# A nanobody against a Perkinsus aminotransferase domain protein

The surface this nanobody covers is a patch of strands bordered by loops. The strands display tryptophans, tyrosines and an arginine, while the loops add charged and polar groups, a methionine, another tyrosine and exposed backbone. The patch belongs to an aminotransferase class I/class II domain-containing protein from Perkinsus, and the sequence used here may be one domain of it.

Target sequence: MQRTWKLTVEWRSFITDGLKHINFPGVYGEAWSSWIWIDTGSEDLAEAIVGECKAAGVPIRWGKFGYCMPTYVRLGVRKPSSAKVLINTIDRVVEEHRCASQ

Starting nanobody sequence: QVQLQESGGGLVQAGGSLRLSCAASGSIDDIIYAGWYRQAPGKEREFVAAILSRDLTNYADSVKGRFTISRDNAKNTVYLQMNSLKPEDTAVYYCAVEVEDDEDAQYWGQGTQVTVSS

Predicted complex (target, then binder):
């Protein structure tokens, strides 16, 4: 179990570091958690991220249904190869969303 | 598999307090979400409170400031402290959890009745 928890911490940090430049309103969970809750700041943005991540083969959870947290998404911690797809997809969607709302 | 047992419900006068407990058994090291919901007769089940991490909790507006959700990982138990109870809080209260290994499934308790008399 110790090696598994170390990998989780490293994989989690890879994702949170890769998303750090976006400056989401909130990023939650312990350093060893196998999940990351993110407040995207917008229900429309959360919906777009969930849809595009599903289309990219890296599905994530929307906080709207069952959690009553419509601006939030939950990412599962995963190995860097899958995490790169997730990070790139989120980054693209956020960039498009922020440009469209200008 | 996770099994949930709620307790702590009962009859209480308005202004009183109750503490609900939800004891989990099974693969509980992987609980990634715990929440409380309630359902009054003739109404849809509604969200009450959730704890998603040590620093992320969420409450329905109707219970903010009166109810507190907490989690004791050593006892595998989720609590709902209900203060300043009102007749409108009368409902069956259900706990629900999600575990990491089965992200598509929520596990639910059988519910515990809370009745607040005026």
């Amino acid at each position: 179990m110790q090696r598994t928890w170390k990998l989780t911490v490293e994989w989690r940090s890879f994702i949170t570091d890769g998303l750090k430049h976006i400056n989401f309103p909130g990023v939650y969970g312990e350093a060893w958690s196998s999940w990351i809750w993110i407040d995207t700041g917008s229900e429309d943005l959360a919906e777009a991220i969930v849809g595009e991540c599903k289309a990219a083969g890296v599905p994530i959870r929307w906080g709207k249904f069952g959690y009553c947290m419509p601006t939030y998404v939950r990412l599962g911690v995963r190995k860097p190869s899958s995490a790169k797809v997730l990070i790139n997809t989120i980054d693209r969607v956020v960039e498009e969303h922020r440009c469209a709302s200008q | 598999q996770v099994q949930l047992q709620e307790s702590g419900g009962g009859l209480v006068q308005a202004g009183g307090s109750l503490r609900l407990s939800c004891a989990a058994s099974g693969s509980i090291d992987d609980i990634i979400y715990a929440g409380w919901y309630r359902q009054a007769p003739g109404k849809e089940r509604e969200f009450v409170a959730a704890i998603l991490s040590r620093d992320l909790t969420n409450y329905a507006d109707s219970v903010k400031g009166r109810f507190t959700i907490s989690r004791d990982n050593a006892k595998n138990t989720v609590y709902l402290q209900m203060n300043s109870l009102k007749p409108e809080d009368t409902a069956v209260y259900y706990c629900a959890v999600e575990v990491e290994d089965d992200e598509d499934a929520q596990y639910w308790g059988q519910g515990t009745q809370v009745t607040v008399s005026s």

All structures and outcomes below come from computation, and none has been confirmed by experiment. Residues are numbered sequentially along each chain, without an antibody numbering scheme.

In the starting design, the binder's CDR2 lays L52 and L56 against target W37 and M69, while binder R54 forms a salt bridge with target E30. In CDR1, I32 meets target W35 and Y33 meets target Y67. The acidic CDR3 pairs E98 with target R74 and D104 with target R61, and framework residues Y37 and F47 reach target G66 and C68. Each design is made from the parent sequence, meaning the best one so far.

## CDR2 and the surface around target M69

If N58→W were made, binding to the target would probably be severely compromised. In the parent sequence, binder N58 hydrogen bonds to the backbone of target C68 and rests against M69. With tryptophan there, the binder cannot be placed reliably. A plausible inference is that a bulky indole cannot reproduce the close approach of a small amide to the target's main chain.

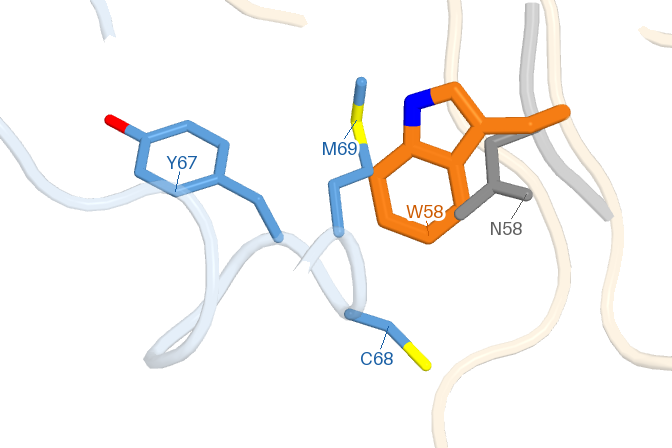
N58→W laid onto the parent's pose, with the old side chain gray, the new one orange, and target Y67, C68 and M69 blue. Dashes in these pictures mark polar contacts in a single prediction; the text counts only contacts that most of the models share.

Think of N58→Q as a predicted downgrade to binding. Glutamine keeps the amide and adds only a methylene, yet this design also lacks a dependable pose. The penalty is smaller than for tryptophan, and together the two suggest that the bond to the backbone of target C68 depends on reach as well as chemistry. N58 stays.

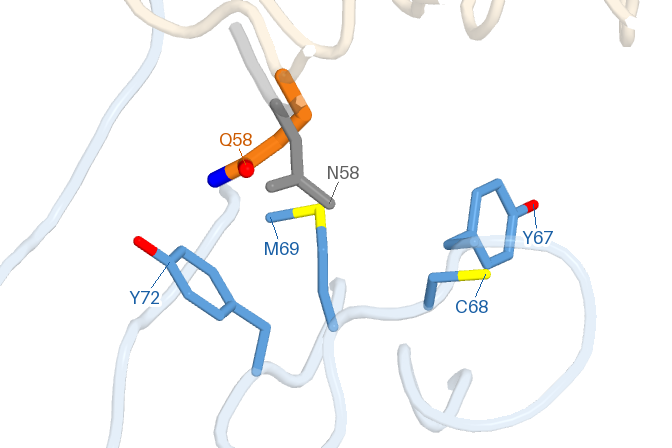
Binder N58→Q beside target Y67, C68, M69 and Y72.

Under L52→N + S53→E, the predicted affinity moves sharply downward. Binder L52 normally lies against target W37 and M69, and binder S53 against target W35, but the new complex is too uncertain to describe. An amide and a charge may be poor partners for these largely nonpolar side chains, although the pair does not reveal which mutation matters more. Neither is kept.

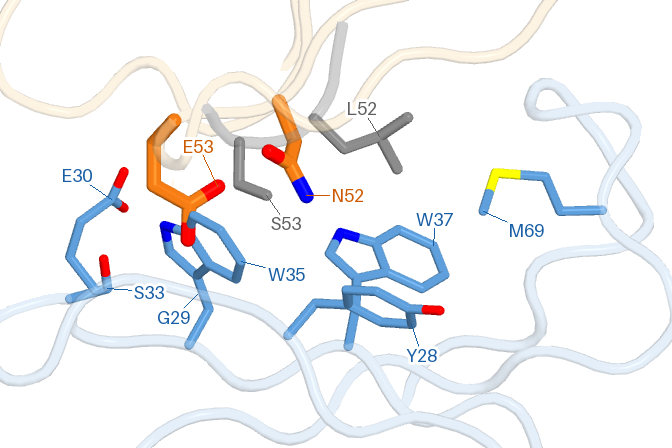
L52→N + S53→E laid onto the parent's pose, near target Y28, E30, W35, W37 and M69.

As a result of L52→P, the computed affinity roughly holds. Proline preserves the contacts with target W37 and M69 and adds a backbone hydrogen bond to W37. Elsewhere, binder D55 now touches target Y28 and bonds to the backbone of G29, and binder E103 meets target W35. These extra contacts bring no clear advantage, so the parent sequence keeps leucine.

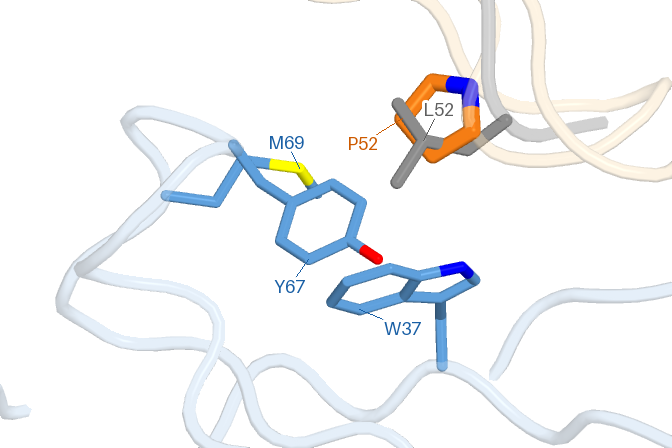
Binder L52→P with target W37, Y67 and M69.

## CDR3 and CDR2 along target S34, W35 and W37

If we introduce E100→Y, what we expect to see is looser binding. Binder E100, in CDR3, sits against target S34 and hydrogen bonds to it. The tyrosine design has no well-defined binding arrangement and is set aside. Tyrosine can also form hydrogen bonds, but its rigid ring may fit this site less well than a flexible carboxylate side chain.

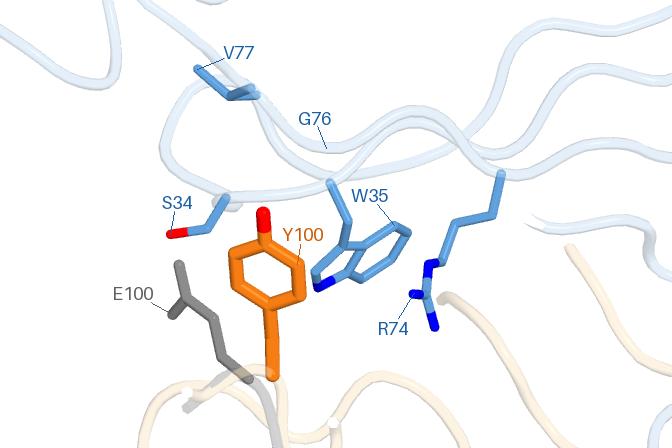
Binder E100→Y near target S34, W35, R74, G76 and V77.

If L52→V were made, binding would probably be about the same. Valine is shorter than leucine but still reaches target W37 and M69. Taken with proline, it suggests that nonpolar contact matters more at binder position 52 than exact shape. The parent sequence is unchanged.

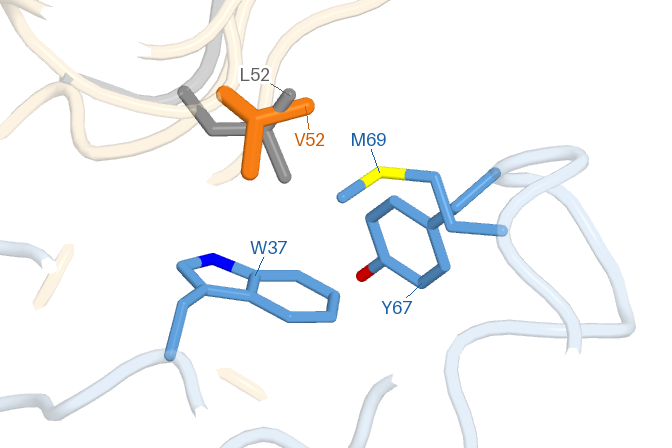
Binder L52→V beside target W37, Y67 and M69.

Think of E100→F as a step down in predicted binding. Phenylalanine has no side-chain group to replace the hydrogen bond to target S34, and the binder's placement becomes uncertain. Since tyrosine fares similarly, the difficulty may be the ring's bulk or the lost charge. Glutamate is retained.

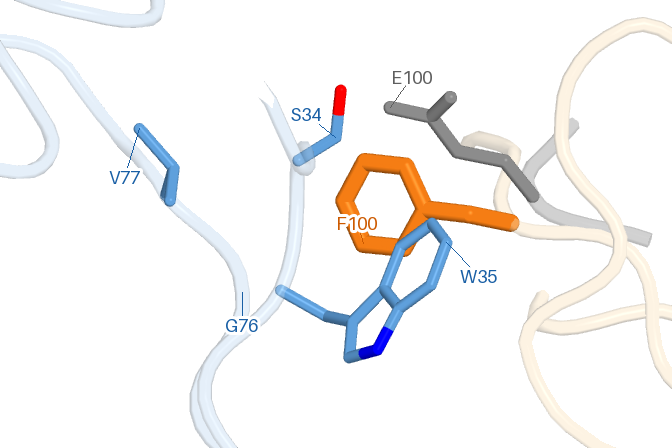
Binder E100→F with target S34, W35, G76 and V77.

Under E103→P, the modelled affinity moves upward. Binder E103 uses its backbone to hydrogen bond to target R61, whereas P103 leans on target W35. Proline offers a nonpolar ring to the indole and also restricts the backbone, which may steady CDR3 in a useful shape. Either effect could contribute. This design becomes the parent sequence.

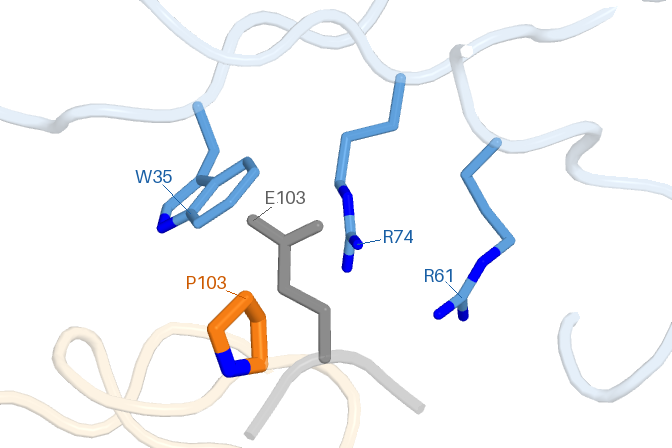
Binder E103→P among target W35, R61 and R74.

As a result of S53→N + E100→L, the predicted affinity decreases greatly. In the current parent, binder S53 only grazes target Y28 and G29, while binder E100 still bonds to target S34. No trustworthy pose emerges for the pair, and it is dropped. The result agrees with earlier losses at position 100, but a contribution from the asparagine cannot be excluded.

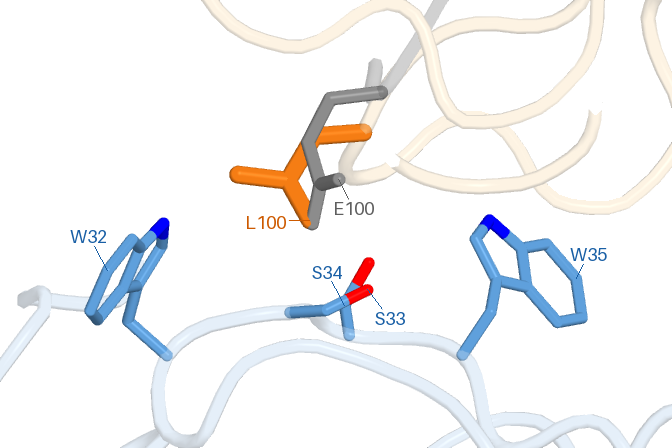
Binder E100→L beside target W32, S33, S34 and W35.

If we introduce L56→I + E100→D, the prediction is much looser binding. Binder L56 nestles among target Y28, W37, M69 and Y72, and binder E100 reaches target S34. Both mutations look conservative, yet the complex no longer settles into a reliable arrangement. Isoleucine branches closer to the backbone and aspartate shortens the acid's reach, so either could spoil the fit. Neither is carried forward.

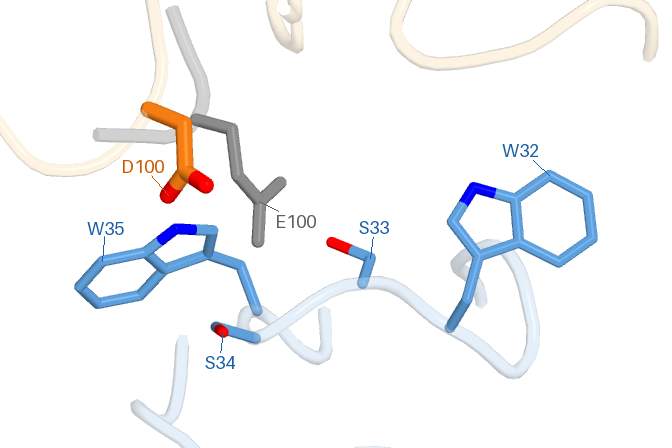
E100→D laid onto the parent's pose, with target W32, S33, S34 and W35.

If D55→V were made, binding would probably be badly weakened. Binder D55 merely brushes target Y28, but replacing it leaves the binder without a convincing position on the target. So light a contact does not explain the loss. Aspartate often supports tight turns that suit valine poorly, so it may be shaping CDR2. D55 remains.

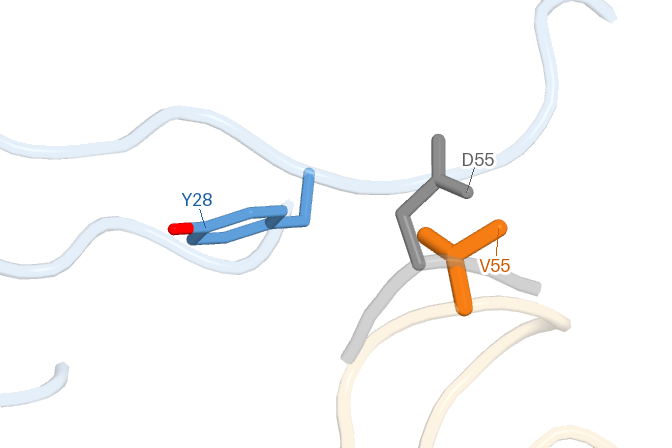
Binder D55→V next to target Y28.

## CDR1 and the target's aromatic residues

Think of Y33→P as an expected upgrade to binding. Binder Y33 contacts target Y67, while P33 touches both Y67 and W35. The surroundings adjust too: binder F47 and A50 gain contact with target Y67, and binder Y37 closes up against target G66. In exchange, binder I32 and P103 leave target W35, and binder E100 loses its bond to target S34. The smaller residue may let the target's Y67 loop seat more closely. This design is the new parent sequence.

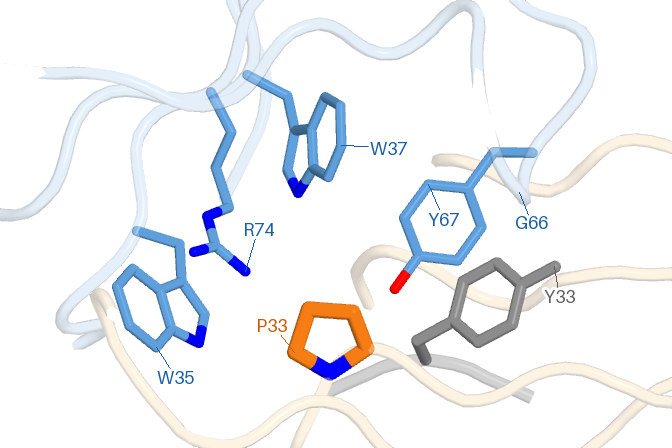
Binder Y33→P with target W35, W37, G66, Y67 and R74.

Under I28→S, the computed affinity hardly moves. Neither side chain at binder position 28 makes a lasting contact with the target. Binder P33 gains contact with target W37, and binder E100 recovers its bond to target S34 and forms a salt bridge with R3, but these shifts yield no clear benefit. The parent sequence keeps I28.

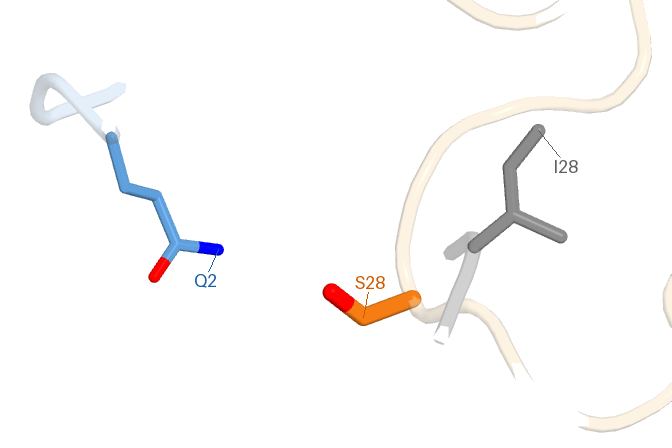
I28→S near target Q2, with the parent binder laid onto the new pose.

As a result of D30→S + P33→H, the predicted affinity increases substantially. Binder position 30 has no persistent target contact before or after. At position 33, proline's contacts with target W35 and Y67 give way to a histidine that lies against W35, W37 and R74 and hydrogen bonds to W37 and R74. Binder I32 and S53 return to target W35, and binder E100 again bonds to target S34.

Histidine's compact ring can both pack and hydrogen bond, which seems well suited to a site built from indoles and an arginine. That makes it the likelier source of the gain, though no design separates it from D30→S. Both mutations enter the parent sequence.

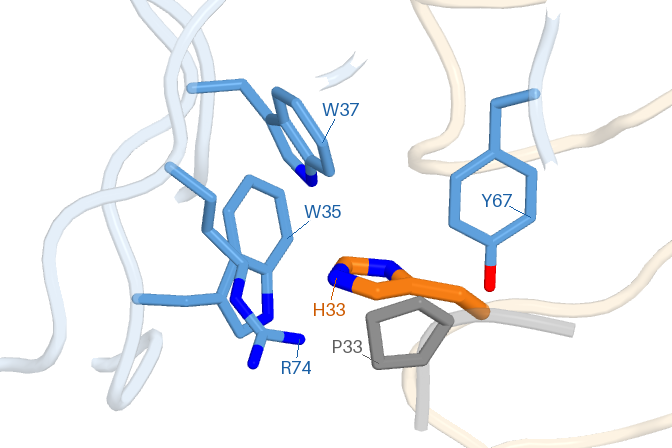
Binder P33→H among target W35, W37, Y67 and R74.

## CDR2 against target W37, Y67 and M69

If we introduce L56→V, we can expect weaker binding. Leucine at this binder position spans target Y28, W37, M69 and Y72, whereas valine keeps only Y28 and M69. The shorter side chain apparently cannot fill the space out to W37 and Y72. The same exchange is tolerated at position 52, where valine preserves the contacts, so its cost depends on the site. L56 is kept.

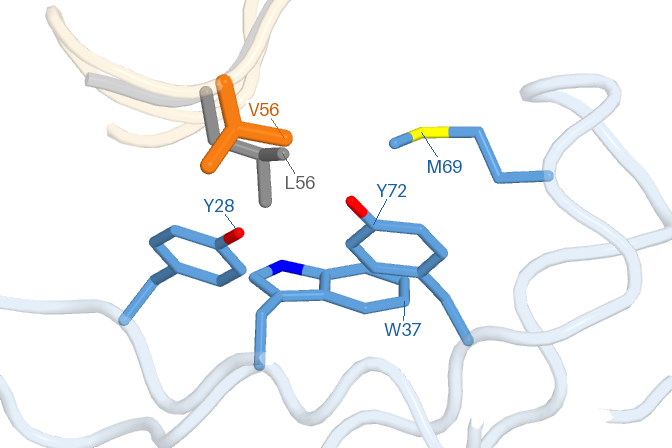
Binder L56→V with target Y28, W37, M69 and Y72.

If A50→P were made, binding would probably suffer heavily. Binder A50 touches target Y67, but proline makes no stable contact. Binder F47 also loses target Y67, although binder H33 gains it, and the backbone of binder P103 loses a hydrogen bond it makes to target R74 in the parent. Proline may distort the strand leading into CDR2 and so shift its neighbours. The mutation is discarded.

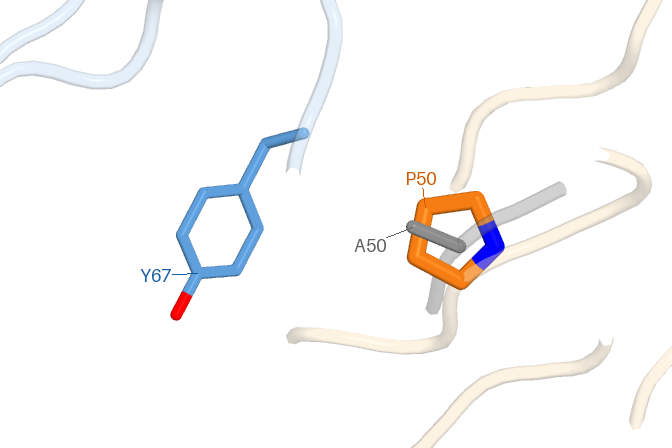
Binder A50→P beside target Y67.

Think of L52→S as a major downgrade to predicted binding. In this parent, binder L52 contacts target W37, Y67 and M69, and with serine the binder has no reliable placement. A small polar side chain probably leaves this nonpolar surface poorly covered. That reading fits the earlier tolerance of valine and proline, and the loss in the design containing asparagine. Leucine stays.

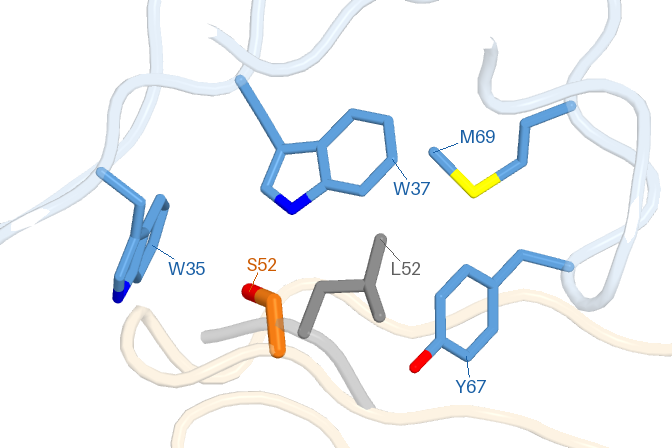
L52→S laid onto the parent's pose, with target W35, W37, Y67 and M69.

## The whole interface

The best design overall carries D30→S + Y33→H + E103→P relative to the start, with position 33 reached by way of proline. Its interface is modelled with confidence, and its predicted binding is far better than that of the starting nanobody.

Final nanobody sequence: QVQLQESGGGLVQAGGSLRLSCAASGSIDSIIHAGWYRQAPGKEREFVAAILSRDLTNYADSVKGRFTISRDNAKNTVYLQMNSLKPEDTAVYYCAVEVEDDPDAQYWGQGTQVTVSS

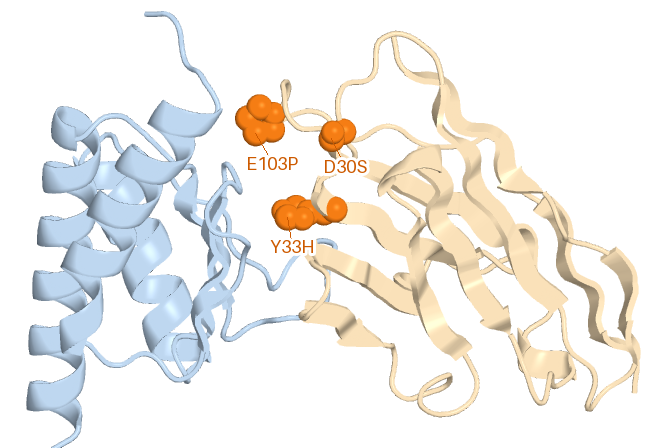
The final complex, with the target pale blue, the binder pale orange, and the side chains that differ from the start as orange spheres.

The predictions favor a binder that covers target W37 and M69 with nonpolar CDR2 side chains. Binder position 56 does best with the reach of leucine, while position 52 accepts leucine, valine or proline. Nearby, they favor alanine at 50 against target Y67, the short amide of N58 against the backbone of target Y67 and C68, and aspartate at 55 despite its slight contact.

In CDR1 and CDR3, the favored combination has histidine at binder position 33, tested only alongside serine at 30, facing target W35, W37 and R74, together with proline at 103 and glutamate at 100. The modelled interface also includes salt bridges from binder R54 to target E30 and from binder E98 to target R61 and R74, plus contacts from binder I32, Y37 and F47, though no mutation tests these positions.

The predictions argue against larger side chains at binder position 58, a small polar one at 52, valine at 55 or 56, aromatic rings at 100, and proline at 50. What they favor on this target is close nonpolar packing over the aromatic patch, with polar groups of suitable length to meet its arginines and exposed backbone.